Editing a minibinder against a DUF4304 protein

The target was a DUF4304 domain-containing protein from Streptomycetaceae.

Target sequence: MGLLDLLVREHVAPVMRGAGFKRSGRTFRLIADSGDQAVLGFARHYVDPGATVFEVGYRVVPAPYWEWTNRQHCSSGQVGDPPAFVLAAVAGDVVPPPRAAHLPDSKGRLRSRWALHEGNRHVCGEALAGALHNEAIPQMVHFLDRTNLLQEFRHPSMPVVRHLPLIRLEILLRVDDAPCHEIEAMLADVQPAGPGDDFAAWVRHRLATRDLAT

Starting binder sequence: GVEVTPDRKLRVIAAGRFIEIDLNDFPNDEDVSYVKVLVHPDYVSIYIQFEDGETWVVEVDLN

Co-folded model of the target and the binder:
Amino acid sequence: MGLLDLLVREHVAPVMRGAGFKRSGRTFRLIADSGDQAVLGFARHYVDPGATVFEVGYRVVPAPYWEWTNRQHCSSGQVGDPPAFVLAAVAGDVVPPPRAAHLPDSKGRLRSRWALHEGNRHVCGEALAGALHNEAIPQMVHFLDRTNLLQEFRHPSMPVVRHLPLIRLEILLRVDDAPCHEIEAMLADVQPAGPGDDFAAWVRHRLATRDLAT
Amino acid sequence: GVEVTPDRKLRVIAAGRFIEIDLNDFPNDEDVSYVKVLVHPDYVSIYIQFEDGETWVVEVDLN
């Protein structure tokens, strides 16, 4: 069992389980009744095979967002879980304190990297558990509510990286609950991304099928 | 784009560069399930997720 696995088992898993997350390896998921997911994950940096350098990131992924974006990338035609570190509506990093940080290189590669070794495992673990409890988990839970997420996109309180035009993100967040005529009015403002862009057709299909679920 | 060859090479075209990563350099013998490519001013970050759930990051200098 490697140092990262020990860190996750001893310091991360108890905090994540206490917040209702389910574990699969080094990935932790909280799935809302809507199917929206918060995903926390660990990514090792390939800098030296003997070194344990990693980043900790979290994503909040609304189900319609993932079903639309994954549909274009899924080789089996089935929708799976969003991977850790996916391009997502909300993304955040769990930043190490200086004494747990991998030293920044001169090329500006950044401070999201943890440096783990045998001598500092407990320092890293307590710092990570604290950051998860006090910051990352509350953020993930907050944005699992689509109303909070929609408000954040409309009025950003923090830097937001969008991977779809705002109008498409708003439609995806509202497609399950908003009146069909409101979604249709929004679709009139969607600019096609190019030939074969089927976003509007996909949304209309989802509108039609949501009324069949009772 | 992004391609995985039958002999487990990950091929990425990013920032005008052809990048090839030998997936056999990682301890994971599973298939790749997800790839994310981020272009920074002086390097490219390639996130490689394997089907066992493990994620690696490779950074490739552009200078």
């Amino acid at each position: 069992m490697g140092l990262l696995d020990l860190l996750v088992r001893e310091h991360v898993a108890p905090v994540m389980r206490g917040a209702g997350f389910k574990r699969s390896g080094r990935t932790f998921r909280l799935i809302a009744d809507s199917g929206d997911q918060a995903v926390l994950g660990f990514a090792r940096h390939y800098v030296d095979p003997g070194a344990t350098v990693f980043e900790v990131g979290y994503r909040v992924v609304p189900a319609p967002y993932w079903e639309w974006t994954n549909r274009q990338h899924c080789s089996s035609g089935q929708v799976g879980d969003p991977p850790a570190f996916v391009l997502a509506a909300v993304a955040g990093d769990v930043v190490p304190p200086p004494r747990a940080a991998h030293l920044p290189d001169s090329k500006g590669r950044l401070r999201s990297r943890w440096a783990l070794h045998e001598g500092n495992r407990h320092v890293c673990g307590e710092a990570l558990a604290g950051a998860l409890h006090n910051e990352a988990i509350p953020q993930m839970v907050h944005f699992l509510d689509r109303t909070n997420l929609l408000q954040e996109f409309r009025h950003p309180s923090m830097p937001v990286v969008r991977h779809l035009p705002l109008i498409r993100l708003e439609i995806l967040l509202r497609v399950d609950d908003a009146p069909c005529h409101e979604i249709e009015a929004m679709l009139a403002d969607v600019q096609p991304a190019g030939p074969g862009d089927d976003f509007a057709a996909w949304v209309r299909h989802r509108l039609a099928t949501r009324d069949l679920a009772t | 784009g992004v391609e995985v060859t039958p002999d487990r090479k990950l091929r990425v075209i990013a920032a005008g560069r052809f990048i090839e990563i030998d997936l056999n350099d990682f301890p994971n013998d599973e298939d790749v399930s997800y790839v994310k490519v981020l272009v920074h001013p002086d390097y490219v970050s390639i996130y490689i997720q394997f089907e066992d759930g493990e994620t690696w990051v490779v950074e490739v200098d552009l200078n």

Every complex described here was computed, and every binding outcome is a prediction drawn from those structures, with nothing measured.

We began with the edit E59R, and the predicted effect was strongly negative. Glu59, on the binder's sixth strand, had formed salt bridges with Arg109 and Arg113 in a loop of the target. With arginine there, the model could not place the binder reliably. Presumably, putting a positive charge beside those arginines turned attraction into repulsion.

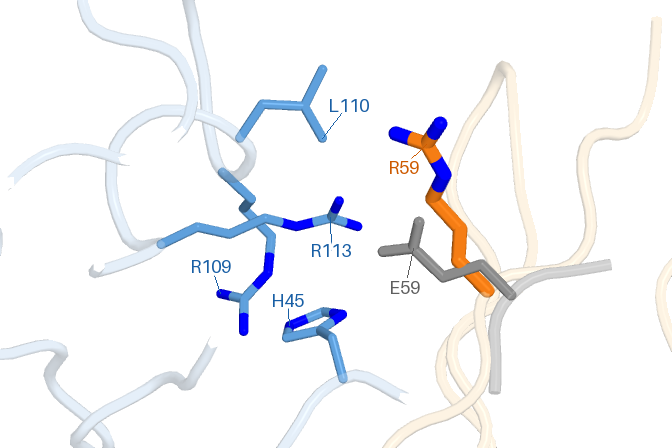
The binder edit E59R near target His45, Arg109, Leu110 and Arg113, with the old side chain gray, the new one orange and the target's residues blue. Each close-up shows one of several predicted models, with close polar atoms joined by dashes; the description keeps to bonds found in a majority of the models.

The next candidate, D61E, left predicted binding about the same. Further along that strand, the binder's Asp61 had paired with target Lys107 and Arg109, while the longer glutamate paired only with Arg109. Either acid seemed to suit this positive patch, and we kept the aspartate.

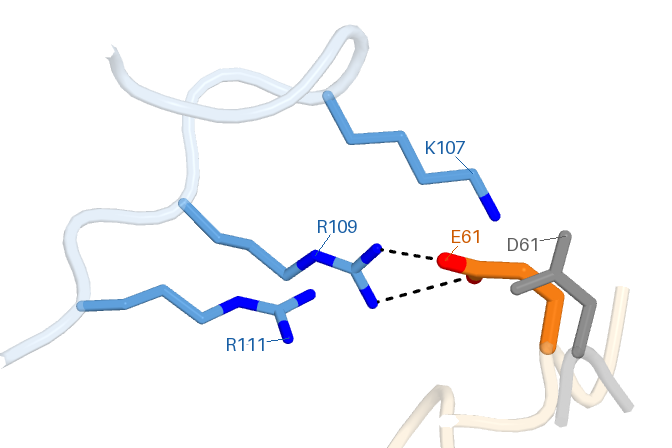
The edit D61E, with target Lys107, Arg109 and Arg111.

With V58L, the binder was less likely to bind, by the model. Val58, also on the sixth strand, had only grazed target Tyr46, and leucine rested against it more fully. That added contact did not explain the decline, though the strand may have preferred valine, whose branched shape suits a sheet.

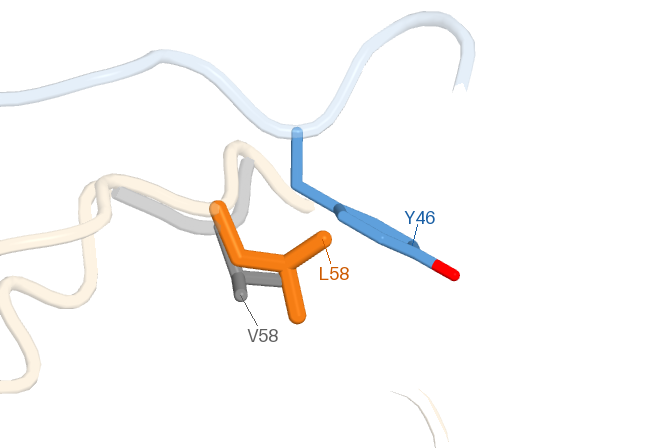
The edit V58L beside target Tyr46.

For E59Q, the predicted effect was large and negative. Glutamine is close to glutamate in shape but has no charge, so the salt bridges to target Arg109 and Arg113 gave way to a faint touch on Arg113. The binder's Asp42 picked up a salt bridge with Arg109, evidently without making up the loss. This suggested that the charge at position 59 mattered in its own right.

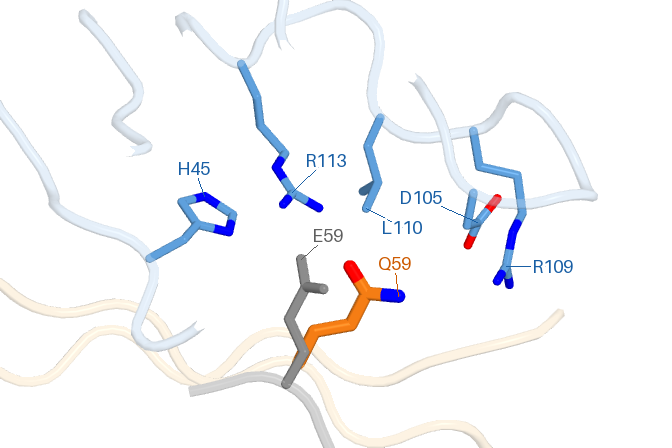
The edit E59Q among target His45, Asp105, Arg109, Leu110 and Arg113.

The candidate carrying K36H was about as likely to bind as the best design so far, by the model. Lys36, on the binder's fourth strand, had lain against target Phe85 and Leu87 and hydrogen bonded to the backbone of Phe85, but its positive charge sat close to target Arg59. Histidine kept the nonpolar contacts while shedding both the hydrogen bond and the like-charge pairing.

Other contacts shifted as well. For example, target Arg109 traded the binder's Glu59 for Asp42, and the binder's Val57 gained contact with target Ala43 but lost a backbone hydrogen bond to Tyr46. Gains and losses may have cancelled, and lysine stayed.

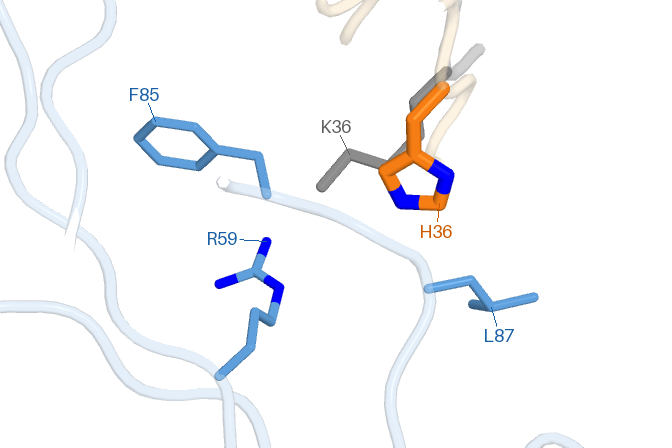
The edit K36H, with target Arg59, Phe85 and Leu87.

Y47V made the binder far less likely to bind, by the model. From the binder's fifth strand, Tyr47 had reached target Ala43, Glu55 and Phe85, and had hydrogen bonded to Glu55. The valine candidate yielded no dependable arrangement of the complex. Valine is short and has no hydroxyl, so it probably could neither fill that space nor serve the glutamate.

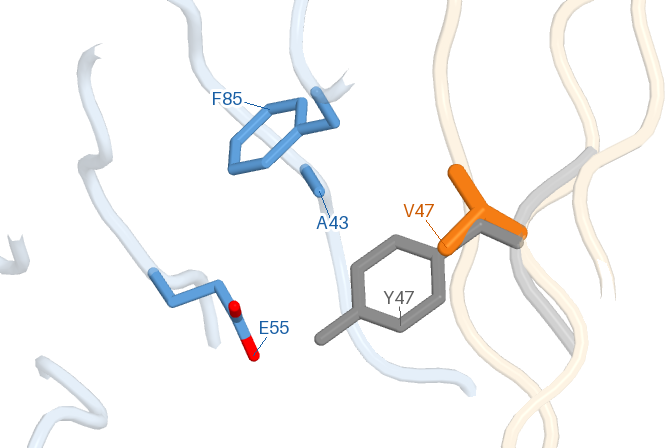
The edit Y47V facing target Ala43, Glu55 and Phe85.

Then came Y34S, whose predicted effect was sharply negative. Tyr34, on the binder's fourth strand, had covered Pro83 and Val86 in a target loop and hydrogen bonded to the backbone of Leu87. With serine, the model was unsure where the binder belonged. A small polar side chain likely offered too little to such a nonpolar surface.

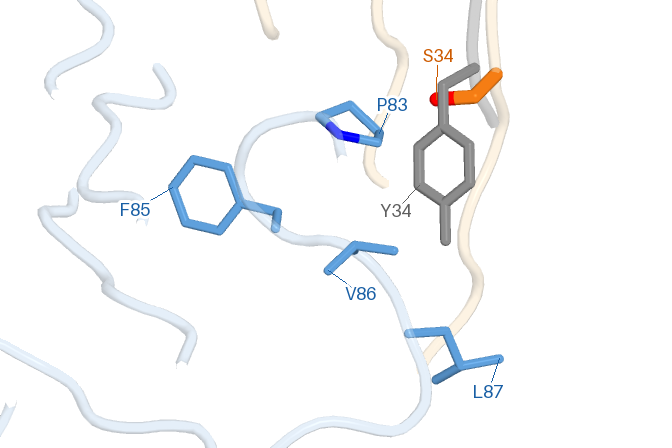
The edit Y34S next to target Pro83, Phe85, Val86 and Leu87.

E59M had a negative predicted effect. Methionine lay along target Arg109 and Leu110 in place of the glutamate's salt bridges, and the binder's Tyr34 lost its hydrogen bond to target Leu87. The decline was smaller than with arginine or glutamine, perhaps because nonpolar contact offered some compensation. Still, all these replacements pointed to a preference for negative charge here.

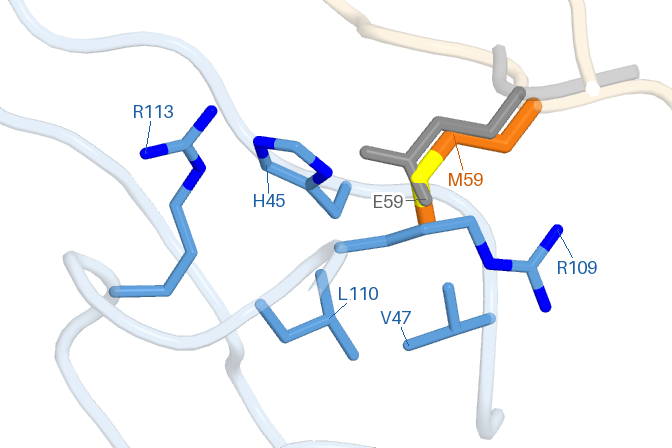
The edit E59M, with target His45, Val47, Arg109, Leu110 and Arg113.

By the model, Y43Q left the binder less likely to bind. Tyr43, on the binder's fifth strand, had leaned against target Arg109, whereas glutamine only brushed Arg109 and Arg111. Arg109 also switched its salt bridge from the binder's Glu59 to Asp42. An aromatic face is a good partner for the flat, charged end of arginine, and glutamine was probably a poor substitute.

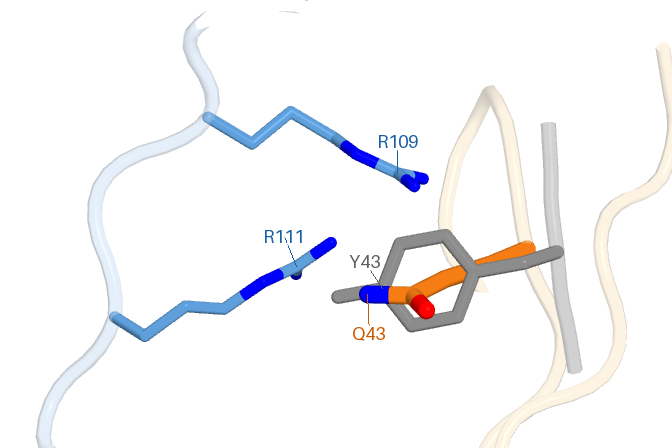
The edit Y43Q beside target Arg109 and Arg111.

When we came to E54D, the predicted effect was positive. Glu54, on the binder's sixth strand, had formed a salt bridge with target Arg26, and aspartate engaged both Arg26 and Arg44. The shorter side chain apparently held its charge where both arginines could reach it. The binder's Glu59 lost its bridge to target Arg109 but kept Arg113, hinting that the Arg109 pairing was dispensable. This candidate became the best design so far, and subsequent edits were made with Asp54 in place.

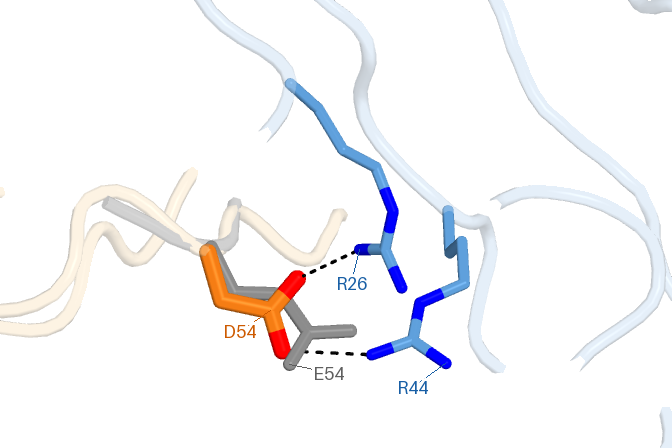
The edit E54D, with target Arg26 and Arg44.

Adding L38H gave a candidate less likely to bind, by the model. Leu38, on the binder's fourth strand, had made only glancing contact with target Leu87, and histidine made no lasting contact with the target. So small a change at the interface hardly explained the result. The more polar ring may have fitted less well into the binder's own sheet.

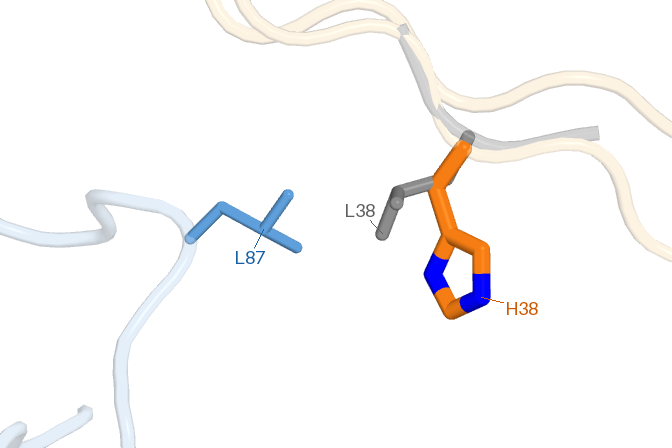
The edit L38H near target Leu87.

The predicted effect of W56F was heavily negative. In the best design so far, Trp56 on the sixth strand spread across target Arg44, His45 and Tyr46, while phenylalanine reached only Arg44. Next door, the binder's Val57 lost its backbone hydrogen bond to target Tyr46. The larger tryptophan ring seemed both to cover this stretch and to steady the pairing between binder and target strands.

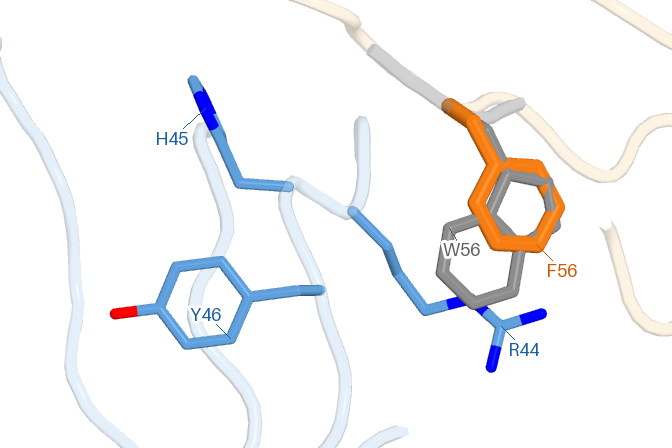
The edit W56F alongside target Arg44, His45 and Tyr46.

With K36Y, the model made the binder more likely to bind. Tyrosine lay across target Phe85, Val86 and Leu87, adding Val86 to the lysine's contacts and removing the positive charge near target Arg59. The lysine's hydrogen bond to Phe85 disappeared. Elsewhere, the binder's Val57 gained contact with target Ala43, its Tyr34 lost the hydrogen bond to Leu87, and its Glu59 came close to the similarly charged target Glu55.

Histidine had also relieved the like-charge pairing at position 36, with no net benefit, so tyrosine's fit against the loop was the likelier explanation. The candidate with E54D + K36Y was now the best design so far.

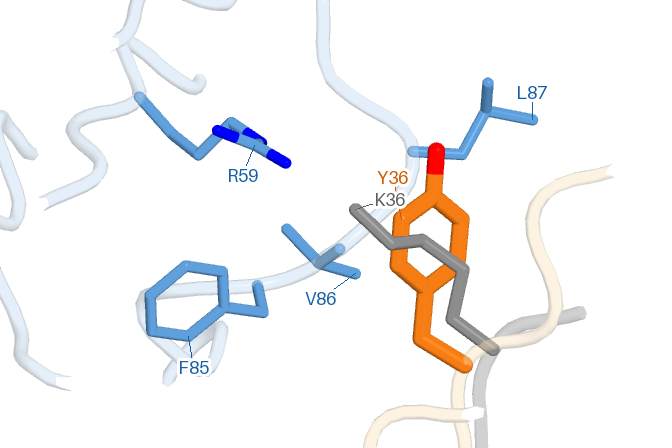
The edit K36Y, with target Arg59, Phe85, Val86 and Leu87.

T55V produced no real change in predicted binding. The binder's Thr55, on the sixth strand, had touched target Ala43 and made a backbone hydrogen bond with Arg44. Valine, similar in shape, preserved both and also reached target Phe85. The position seemed to work mainly through its backbone, with little need for the hydroxyl, and threonine was retained.

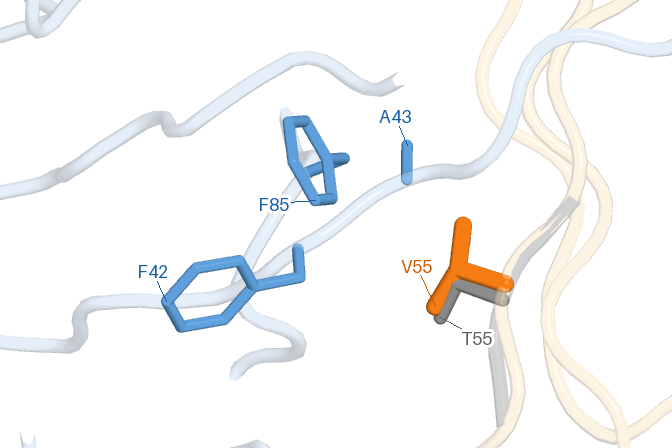
The edit T55V near target Phe42, Ala43 and Phe85.

The edit Y36W gave a candidate much less likely to bind, by the model. Tryptophan kept the tyrosine's contacts with target Phe85, Val86 and Leu87, extended to Pro83 and Ala84, and hydrogen bonded to the backbone of Phe85. Those contacts did not account for the drop. The bulkier ring may have strained the fit, but in any case, touching more of the target did not ensure a better prediction.

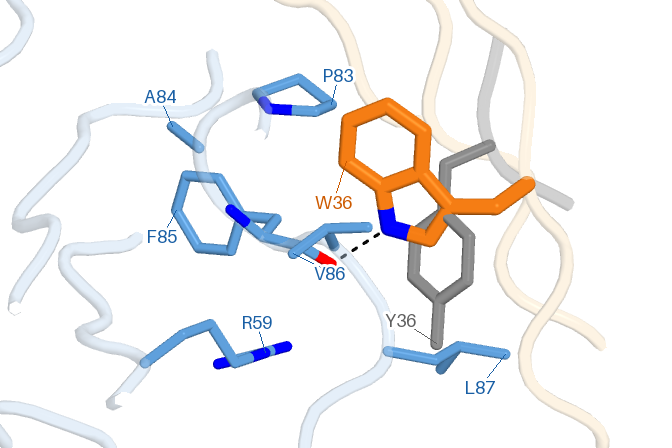
The edit Y36W, with target Arg59 and the loop from Pro83 to Leu87.

The best design overall therefore carried E54D + K36Y. By the model, it was far more likely to bind than the starting design, and its interface was predicted with confidence.

Final binder sequence: GVEVTPDRKLRVIAAGRFIEIDLNDFPNDEDVSYVYVLVHPDYVSIYIQFEDGDTWVVEVDLN

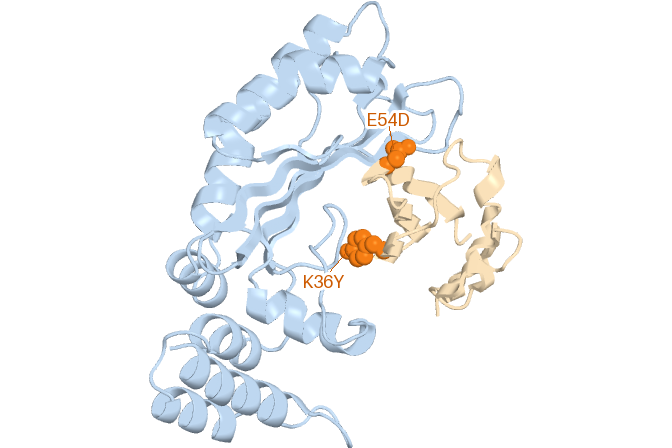
The whole final complex, with the target pale blue, the binder pale orange and the side chains that differ from the start shown as orange spheres.

So what did this target want from a binder? The predictions favored a strand running alongside target Ala43 to Tyr46, held by backbone hydrogen bonds from binder positions 55 and 57 and covered by tryptophan at 56. They favored tyrosines at binder positions 34 and 36 against the nonpolar loop from target Pro83 to Leu87, at 47 to meet target Ala43, Glu55 and Phe85, and at 43 against target Arg109. They also favored acids facing the target's arginines: aspartate at 54 for Arg26 and Arg44, glutamate at 59 for Arg113, and either acid at 61 for Arg109.

Binder position 55 tolerated threonine or valine, while Leu38 and Val58 were better left alone despite their marginal contacts. Above all, the predictions argued against neutralizing or reversing the charge at 59, shrinking the aromatic side chains at 34, 47 or 56, and enlarging the tyrosine at 36 to tryptophan.